Fitting an antibody to ribosomal protein uL18

A surface that mixes small alanines with long charged side chains poses two problems for a binder: covering nonpolar patches closely, and finding partners for the charges it takes out of water. The site studied here, on large ribosomal subunit protein uL18 from Sulfurimonas denitrificans, posed both. All structures and binding outcomes were computed, not measured.

Target sequence: MKAKVLKSKIANRLKRKRRIRAKISGCASLPRVSVFRSNRYLSVQAINDATATTLTSLSSKATGHKANKEGGAALGAAFAAKLKEVGISQIVFDRNGYQYHGVIAAFGDALRENEIKF

Starting antibody Fv: VH: EVQLVQSGAEVKKPGASVKVSCKASGYDIRYFPVHWVRQAPGQGLEWIGGISPFLGSTKYRQKFQGRVTMTADTSTSTVYMELSSLRSEDTAVYYCARKLFSSDNDDNPLVSEVWGQGTLVTVSS VL: DVQVTQSPSSLSASVGDRVTITCRSSQSLRDIFGVNRLSWYLHKPGKAPQLLIYEASNRASGVPDRFSGSGSGTDFTLTISSLQPEDFATYYCMQTYEKPRTFGQGTKVEIK

The two are predicted to dock like this:
């Protein structure tokens, strides 16, 4: 990938991220679940925006899966369990400027399959 | 290779119970829900329910509520469906299935499903 | 529960025919991200069901190009552009928007 194309992709995601954050916010009873994707791993956080605190988090390293669709699904199942441990069954899904497809969709779909509502 | 292998055919009397196994290989069953579907002779496909093994949570179609129990044993990589108080109309082929992702890149999203081979349950007096 | 209804219940067709099957949902199957949660299956006696189309319009792995899905919200269509001998089977739509998941009643495609 040429450096110019990579810089443009990063800038476009950041524009989308700002647009999303202008519209959504989380709280303790309905936290914002935000996803970050790199080439090697996925990470997710459940965030209380009212107190600027992370309620719980998880990385795909902990499930032992790659940052692929199967790994996204596995992360979703594991993160649903962590959310249930802290008493959360409803969230605001923040795709963090990524499109809802591929790995991101596999993660989000797995949350719903594991009884997290959004 | 992801595979689901079901237990063999069963013949039962009305009022009995049947427990069908679905043994998984090629993946860690904790992370992936399994669904059960049946087809009675001359009838359409019918979704029975599903289990999410990580949480042990289940959802069943209302008509089976109270008669069906789905469980998972992660140590043997096996999911079970038990149907009690059997009636003649429960005669059917029962299938387990899960979603499969055959490619991990974003440019050609290959989605499919893995199905067990089916288990014939015959309920006759 | 979300119900889905197929039309027709059966049809007769010849090899090479274009076949169209419709599925109507009791409520919109389009989720908050715009994804239509409707799948199409092929089923032959003695075999497990085969996923053909997921998310209304995406072909599953290994499914021939003659199968296509379209529609949005409550109305969906499966099209077989040129029927082949192996396509004589029963076809089902299934909503995956919520649990319990529900199948349509099926459409049997028979040789004319």
């Amino acid at each position: 990938m040429k450096a110019k194309v990579l810089k443009s992709k990063i800038a476009n995601r950041l524009k989308r991220k700002r647009r999303i954050r202008a519209k959504i916010s989380g709280c303790a009873s309905l936290p914002r679940v935000s996803v970050f994707r790199s080439n090697r791993y996925l990470s997710v956080q459940a965030i209380n925006d009212a107190t600027a605190t992370t309620l719980t988090s998880l990385s795909s390293k902990a499930t032992g899966h790659k940052a692929n669709k199967e790994g996204g699904a596995a992360l979703g199942a594991a993160f649903a369990a962590k959310l249930k441990e802290v008493g959360i069954s409803q969230i605001v899904f923040d795709r963090n400027g990524y499109q809802y497809h591929g790995v991101i969709a596999a993660f989000g779909d797995a949350l719903r399959e594991n009884e997290i509502k959004f | 290779e992801v595979q689901l292998v079901q237990s063999g055919a069963e013949v039962k009397k009305p009022g009995a119970s049947v427990k069908v196994s679905c043994k998984a290989s090629g993946y860690d069953i904790r992370y992936f829900p399994v669904h059960w579907v049946r087809q009675a002779p001359g009838q359409g496909l019918e979704w029975i329910g599903g289990i999410s093994p990580f949480l042990g949570s289940t959802k069943y179609r209302q008509k089976f509520q109270g008669r069906v129990t789905m469980t998972a044993d992660t140590s043997t990589s096996t999911v079970y469906m038990e149907l009690s108080s059997l009636r003649s109309e429960d005669t059917a082929v029962y299938y387990c299935a899960r979603k499969l992702f055959s490619s991990d890149n974003d440019d050609n999203p290959l989605v499919s499903e893995v199905w067990g081979q089916g288990t014939l349950v015959t309920v006759s007096s | 529960d979300v119900q889905v209804t197929q039309s027709p219940s059966s049809l007769s067709a010849s090899v090479g025919d274009r076949v169209t099957i419709t599925c109507r949902s009791s409520q919109s199957l389009r989720d908050i991200f715009g994804v239509n949660r409707l799948s199409w299956y092929l089923h032959k006696p003695g075999k497990a069901p085969q996923l053909l189309i997921y998310e209304a319009s995406n072909r599953a792995s290994g499914v021939p190009d003659r199968f296509s899905g379209s529609g949005s919200g409550t109305d969906f269509t499966l099209t077989i552009s040129s029927l082949q001998p192996e396509d004589f089977a029963t076809y089902y739509c299934m909503q995956t928007y919520e649990k319990p998941r529900t199948f349509g009643q099926g459409t049997k495609v028979e040789i004319k």

Binder residues carry H: for the heavy chain or L: for the light chain, and target residues have no prefix. Numbering is sequential along each chain. Each variant was built on the best design so far, called the reference, and compared with it.

After H:p.Pro109Asp + L:p.Asp31Tyr + L:p.Lys99Tyr, predicted binding deteriorated. L:Asp31 had formed a salt bridge with Arg112, and L:Lys99 had paired with Glu113 and Glu115. The tyrosines hydrogen-bonded to Arg112 and Glu113 but offered no complementary charge. H:Asp109 made closer contact with Lys69, while L:Phe33 left Phe93 and Phe118. The lost charge pairs were a plausible cause, although no edit was tested alone.

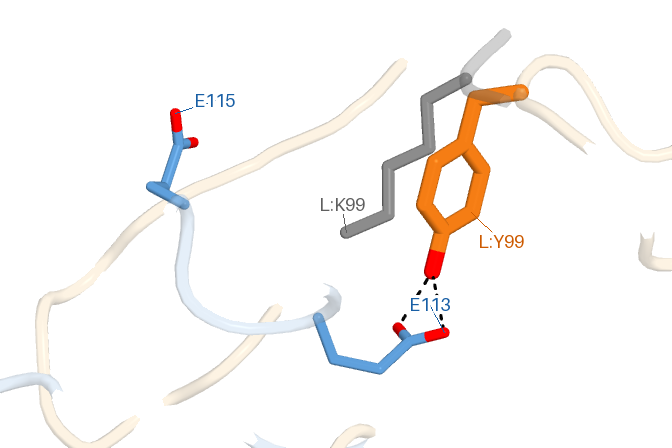
L:p.Lys99Tyr beside Glu113 and Glu115, with the old side chain gray, the new one orange and target residues blue. In every panel, a dashed line is a polar contact in that particular model; a bond that most other predictions lack is treated as absent in the text.

In a word, the prediction for H:p.His35Lys + L:p.Phe33Ile + L:p.Lys99Tyr was worse, and by a wide margin. In CDR-L1, L:Phe33 had nestled against the aromatic Phe93, Tyr100 and Phe118. The smaller isoleucine kept only Tyr100 of these and leaned on Arg112. L:Tyr99 only grazed Glu113, L:Arg101 lost its salt bridge to that residue, and H:Lys35 found no lasting partner. Weakening both aromatic packing and charge pairing probably explained the large drop.

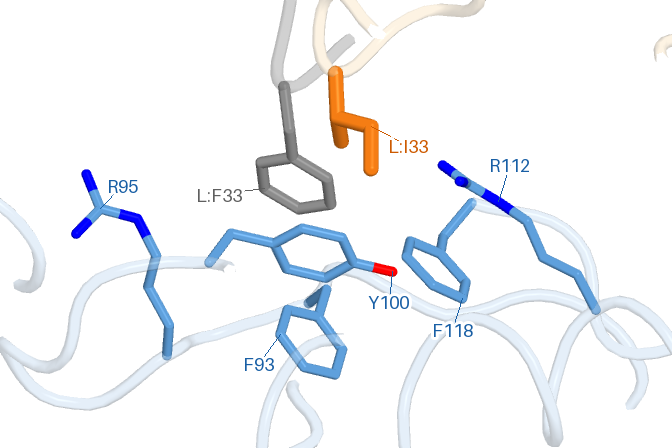
L:p.Phe33Ile among Phe93, Arg95, Tyr100, Arg112 and Phe118.

For H:p.Thr58Ala, the computed call was better, and this variant became the reference. Neither side chain at this CDR-H2 position held any steady contact with the target. Nearby, H:Phe54 gained packing against Ala77 and H:Leu55 against Glu115, while H:Ser52 lost a hydrogen bond to the Glu113 backbone. The loop may have settled differently, but direct contacts did not explain the gain.

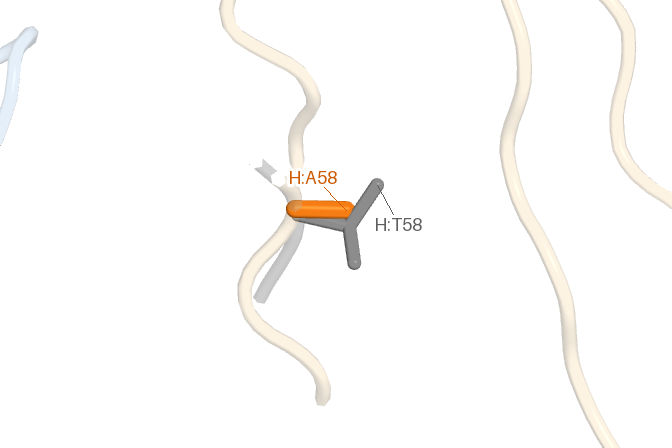
H:p.Thr58Ala, with no target residue close enough to draw.

Set against the reference, H:p.Tyr31Asn + H:p.Pro33Thr was predicted to bind about the same. In CDR-H1, H:Tyr31 had covered Thr63, His65 and Ala74, whereas asparagine reached only Ala74. H:Thr33 added a hydrogen bond to the Glu113 backbone, which proline could not donate. That bond may have offset the lost packing.

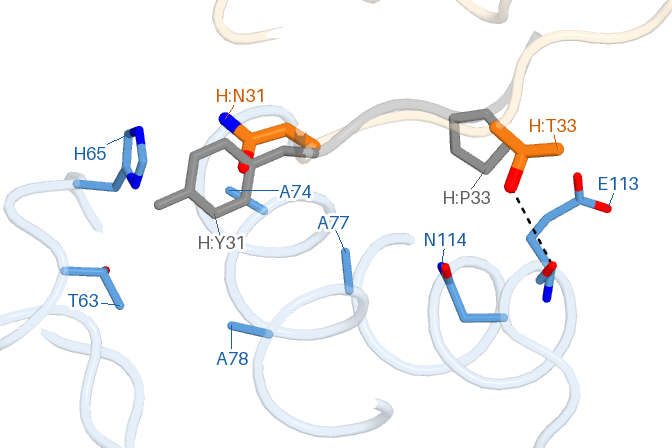
H:p.Tyr31Asn + H:p.Pro33Thr with Thr63, His65, Ala74, Glu113 and neighbouring target residues.

The binder with H:p.Ser103Thr + H:p.Pro109Glu + H:p.Val111Asp was predicted to outbind the reference, and replaced it. These CDR-H3 positions had previously made little or no contact. Now H:Thr103 rested against Glu70 and hydrogen-bonded through its backbone to Asn68. Lys69 gained a hydrogen bond with the H:Glu109 backbone and a salt bridge with H:Asp111, whose carboxylate suited it as valine could not. Elsewhere in the loop, H:Ser102 formed a backbone-to-backbone bond with Glu70, and H:Asp107 paired with Arg37. The gain seemed to come from this broader polar network, with no single edit isolated.

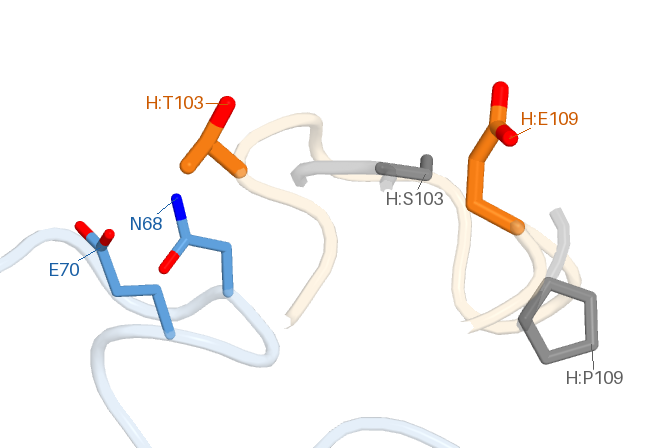
H:p.Ser103Thr + H:p.Pro109Glu near Asn68 and Glu70, with the old binder laid onto the new pose.

Put simply, H:p.His35Tyr + H:p.Leu55Gln + H:p.Thr103Arg left the modelled grip much as before. H:Gln55 exchanged leucine's packing against Ala81 for hydrogen bonds to Lys84 and the Asn114 backbone, and H:Arg103 added a salt bridge with Glu70. H:Tyr35, however, lost the histidine's hydrogen bond to Glu113. New polar contacts must repay the cost of shedding water, which may be why these brought no net benefit.

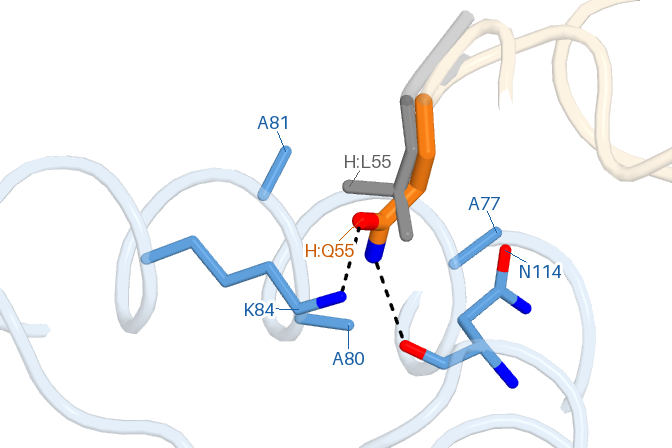
H:p.Leu55Gln beside Ala77, Ala80, Ala81, Lys84 and Asn114.

Predicted binding after H:p.Phe101Met remained comparable. The CDR-H3 phenylalanine had lain against Lys69, Glu70, Ala73 and Ala106, and methionine retained all but Glu70. This suggested that nonpolar bulk served here without an aromatic ring.

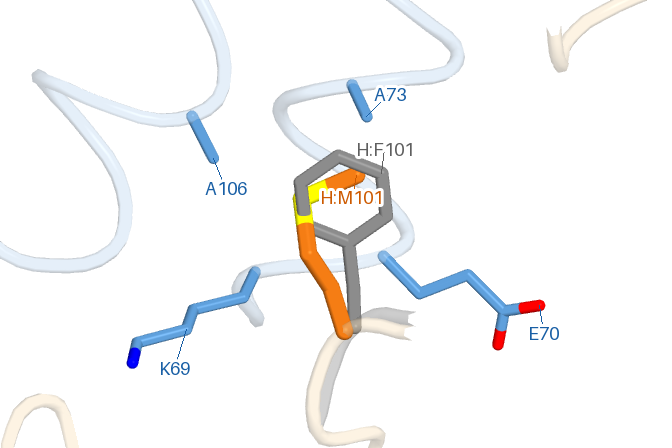
H:p.Phe101Met among Lys69, Glu70, Ala73 and Ala106.

Summed up briefly, H:p.Phe54Ile + H:p.Asp104Ser was predicted to be slightly better, and both edits were carried forward. H:Phe54 had touched Ala78 and Ala81, and isoleucine reached Ala77 as well. H:Tyr31 also settled onto Ala77 and Ala78. A compact branched side chain may have fitted this alanine-rich helix more neatly. H:Ser104 merely brushed Asn68, as the aspartate had, but removing that charge could also have contributed.

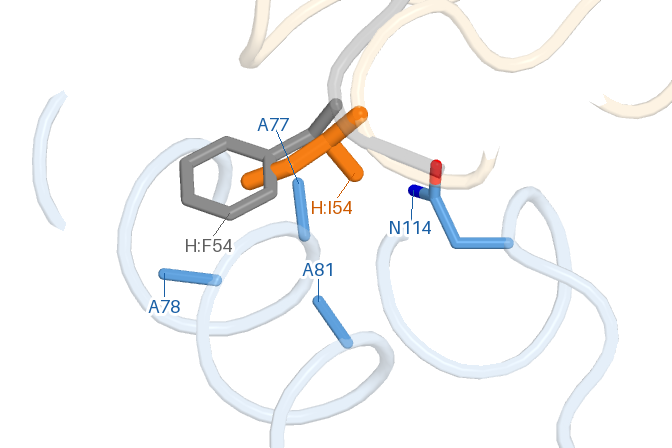
H:p.Phe54Ile with Ala77, Ala78, Ala81 and Asn114.

For H:p.His35Lys + H:p.Ser52Asn + H:p.Asp107Tyr, the computed call was no real difference. H:Asp107 had paired with Arg37 and contacted Lys69, Gly102 and Val103, whereas tyrosine simply lay against His101. H:Lys35 lost the hydrogen bond to Glu113, while H:Asn52 bonded to that residue's backbone and packed against Asn114, the serine's former partner. The contacts did not explain why such losses cost so little.

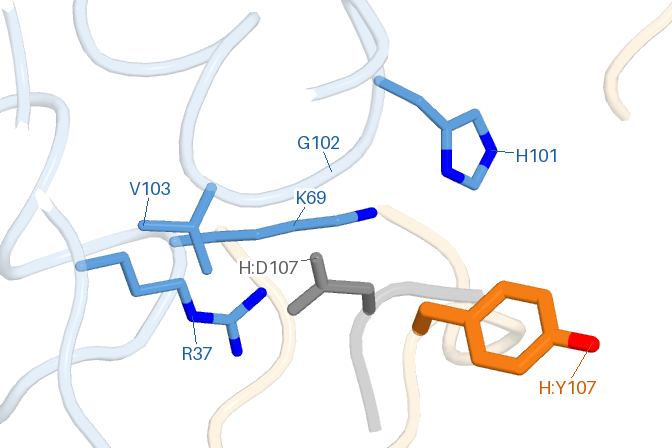
H:p.Asp107Tyr near Arg37, Lys69, His101, Gly102 and Val103.

The L:p.Arg101Tyr variant and the reference were expected to bind about equally. In CDR-L3, a salt bridge with Glu113 became a hydrogen bond to the same residue. A neutral donor apparently sufficed at this position.

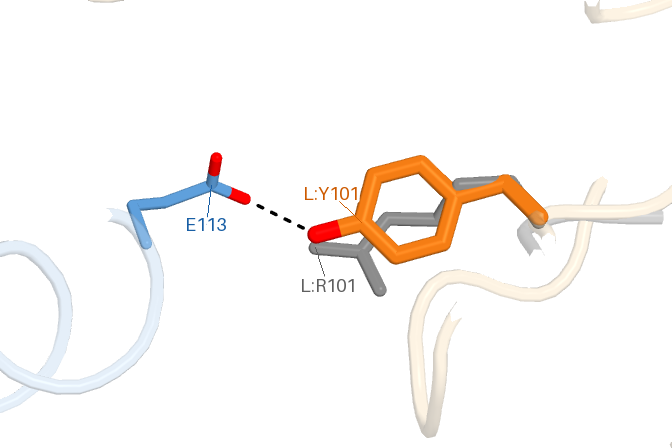
L:p.Arg101Tyr beside Glu113.

The binder with H:p.Ser104Tyr matched the reference in predicted affinity. Like serine and aspartate before it, tyrosine only skimmed Asn68, so the ring found little to cover. Surrounding bonds were traded: H:Asn105 gained one to Arg37, for example, while H:Ser102 lost its link to Glu70.

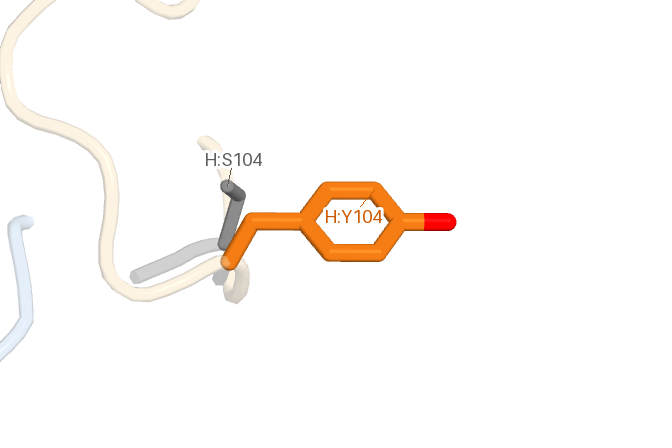
H:p.Ser104Tyr, with no target residue within drawing distance.

In plain terms, H:p.Phe32Ser was predicted to make the binder stick less tightly. The CDR-H1 phenylalanine had pressed against Glu70, whereas the small polar serine made no lasting contact. H:Tyr27 picked up contact with Glu70, but H:Lys59 and L:Lys99 lost interactions with Glu115. This single edit suggested that the ring mattered, both for its own packing and perhaps for supporting the wider interface.

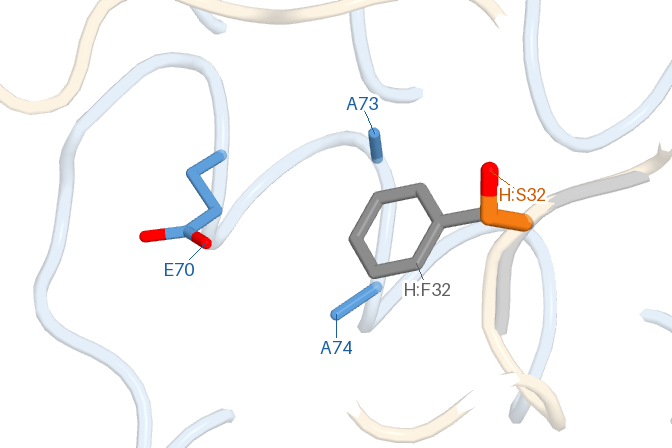
H:p.Phe32Ser near Glu70, Ala73 and Ala74.

After H:p.Pro33Val + H:p.Asn108Ser, modelled binding stayed comparable. Valine, similar in size to proline, preserved the packing against Glu113. The shorter H:Ser108 gave up a hydrogen bond to His101, which appeared dispensable in this combination.

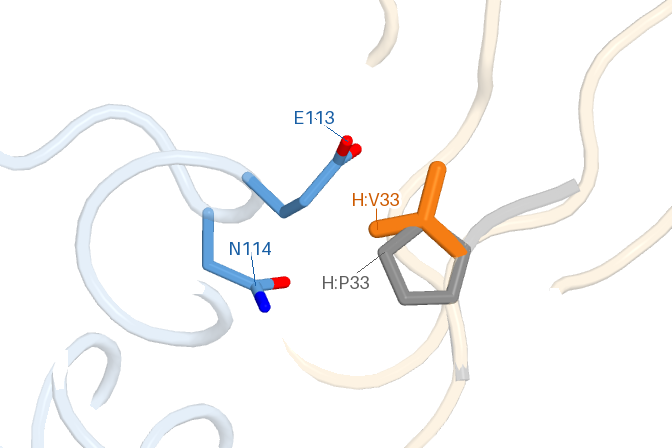
H:p.Pro33Val beside Glu113 and Asn114.

The one-word forecast for H:p.Ser57Gln + H:p.Thr103Leu + L:p.Asp31Ile was neutral. H:Gln57 stayed at the fringe of Glu115, and H:Leu103 kept both the backbone bond to Asn68 and the packing against Glu70. L:Ile31 replaced the salt bridge to Arg112 with nonpolar contact, while H:Arg98 gained a bridge to Glu70. This tolerance hinted that the first variant had suffered more from its other edits than from losing L:Asp31.

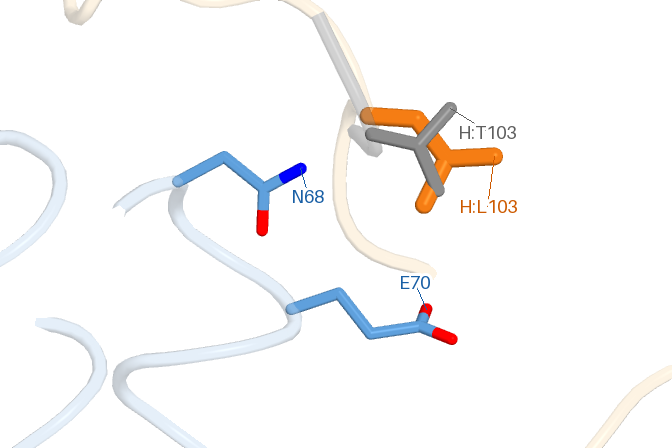
H:p.Thr103Leu with Asn68 and Glu70.

For H:p.Ser52Gly + H:p.Phe101Tyr + H:p.Thr103Ser, the call on predicted binding was no difference. H:Tyr101 preserved the phenylalanine's contacts, while H:Gly52 lost the hydrogen bond to Asn114. H:Ser103 no longer leaned on Glu70 but still bonded to Asn68 through its backbone, an interaction that several different side chains had now allowed.

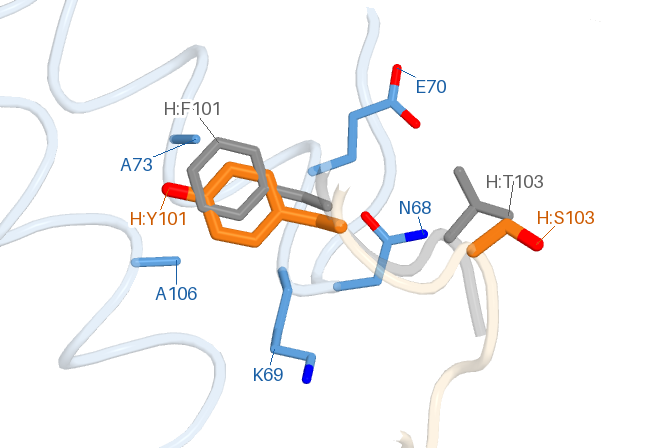
H:p.Phe101Tyr + H:p.Thr103Ser among Asn68, Lys69, Glu70, Ala73 and Ala106.

Against the reference, H:p.Tyr31Leu + H:p.Ile54Tyr was predicted to bind more weakly. H:Tyr31 had spanned His65, Ala74, Ala77 and Ala78, but leucine retained only Ala74. H:Tyr54 kept Ala78 and Ala81 and lost Ala77. Thinner coverage of the helix was a likely cause. Because H:Tyr31 had earlier been replaced in a neutral variant, however, its loss alone could not be blamed.

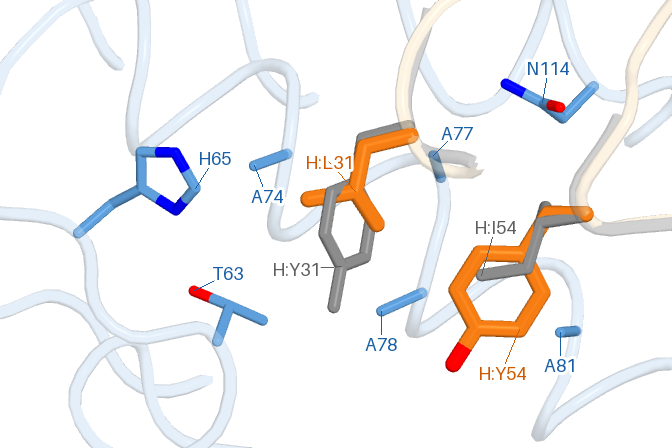
H:p.Tyr31Leu + H:p.Ile54Tyr with His65, Ala74, Ala77, Ala78, Ala81 and neighbouring target residues.

The best design overall carried H:p.Phe54Ile + H:p.Thr58Ala + H:p.Ser103Thr + H:p.Asp104Ser + H:p.Pro109Glu + H:p.Val111Asp, with the light chain unchanged. Its predicted binding was far better than that of the starting antibody, and its interface was modelled with confidence.

Final sequence: VH: EVQLVQSGAEVKKPGASVKVSCKASGYDIRYFPVHWVRQAPGQGLEWIGGISPILGSAKYRQKFQGRVTMTADTSTSTVYMELSSLRSEDTAVYYCARKLFSTSNDDNELDSEVWGQGTLVTVSS VL: DVQVTQSPSSLSASVGDRVTITCRSSQSLRDIFGVNRLSWYLHKPGKAPQLLIYEASNRASGVPDRFSGSGSGTDFTLTISSLQPEDFATYYCMQTYEKPRTFGQGTKVEIK

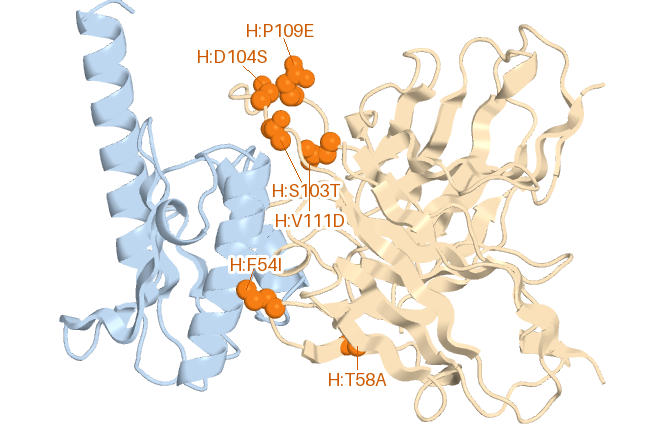
The whole final complex, with the target pale blue, the binder pale orange and side chains that differ from the start as orange spheres.

Taken together, the predictions favored close packing along the target's helices: a ring at H:Phe32 against Glu70, H:Tyr31 and a compact H:Ile54 over the alanines, and phenylalanine, methionine or tyrosine at H:101. Around that packing, they favored an acidic CDR-H3 stretch, H:Glu109 and H:Asp111, at Lys69, a backbone bond from H:103 to Asn68, and alanine at H:58 just outside the interface. In the light chain they favored keeping the aromatic L:Phe33 against Phe93, Tyr100 and Phe118, and the positive L:Lys99 near Glu113 and Glu115, although that evidence came from combined edits.

The changes to avoid were shrinking H:Phe32 to serine, thinning the cover of the alanine patch from H:31 and H:54 together, and combinations that removed the L:Phe33 ring or the L:Lys99 charge. Extra bulk at H:104 and extra polar contacts at H:55 and H:103 were tolerated, but those variants offered no predicted gain.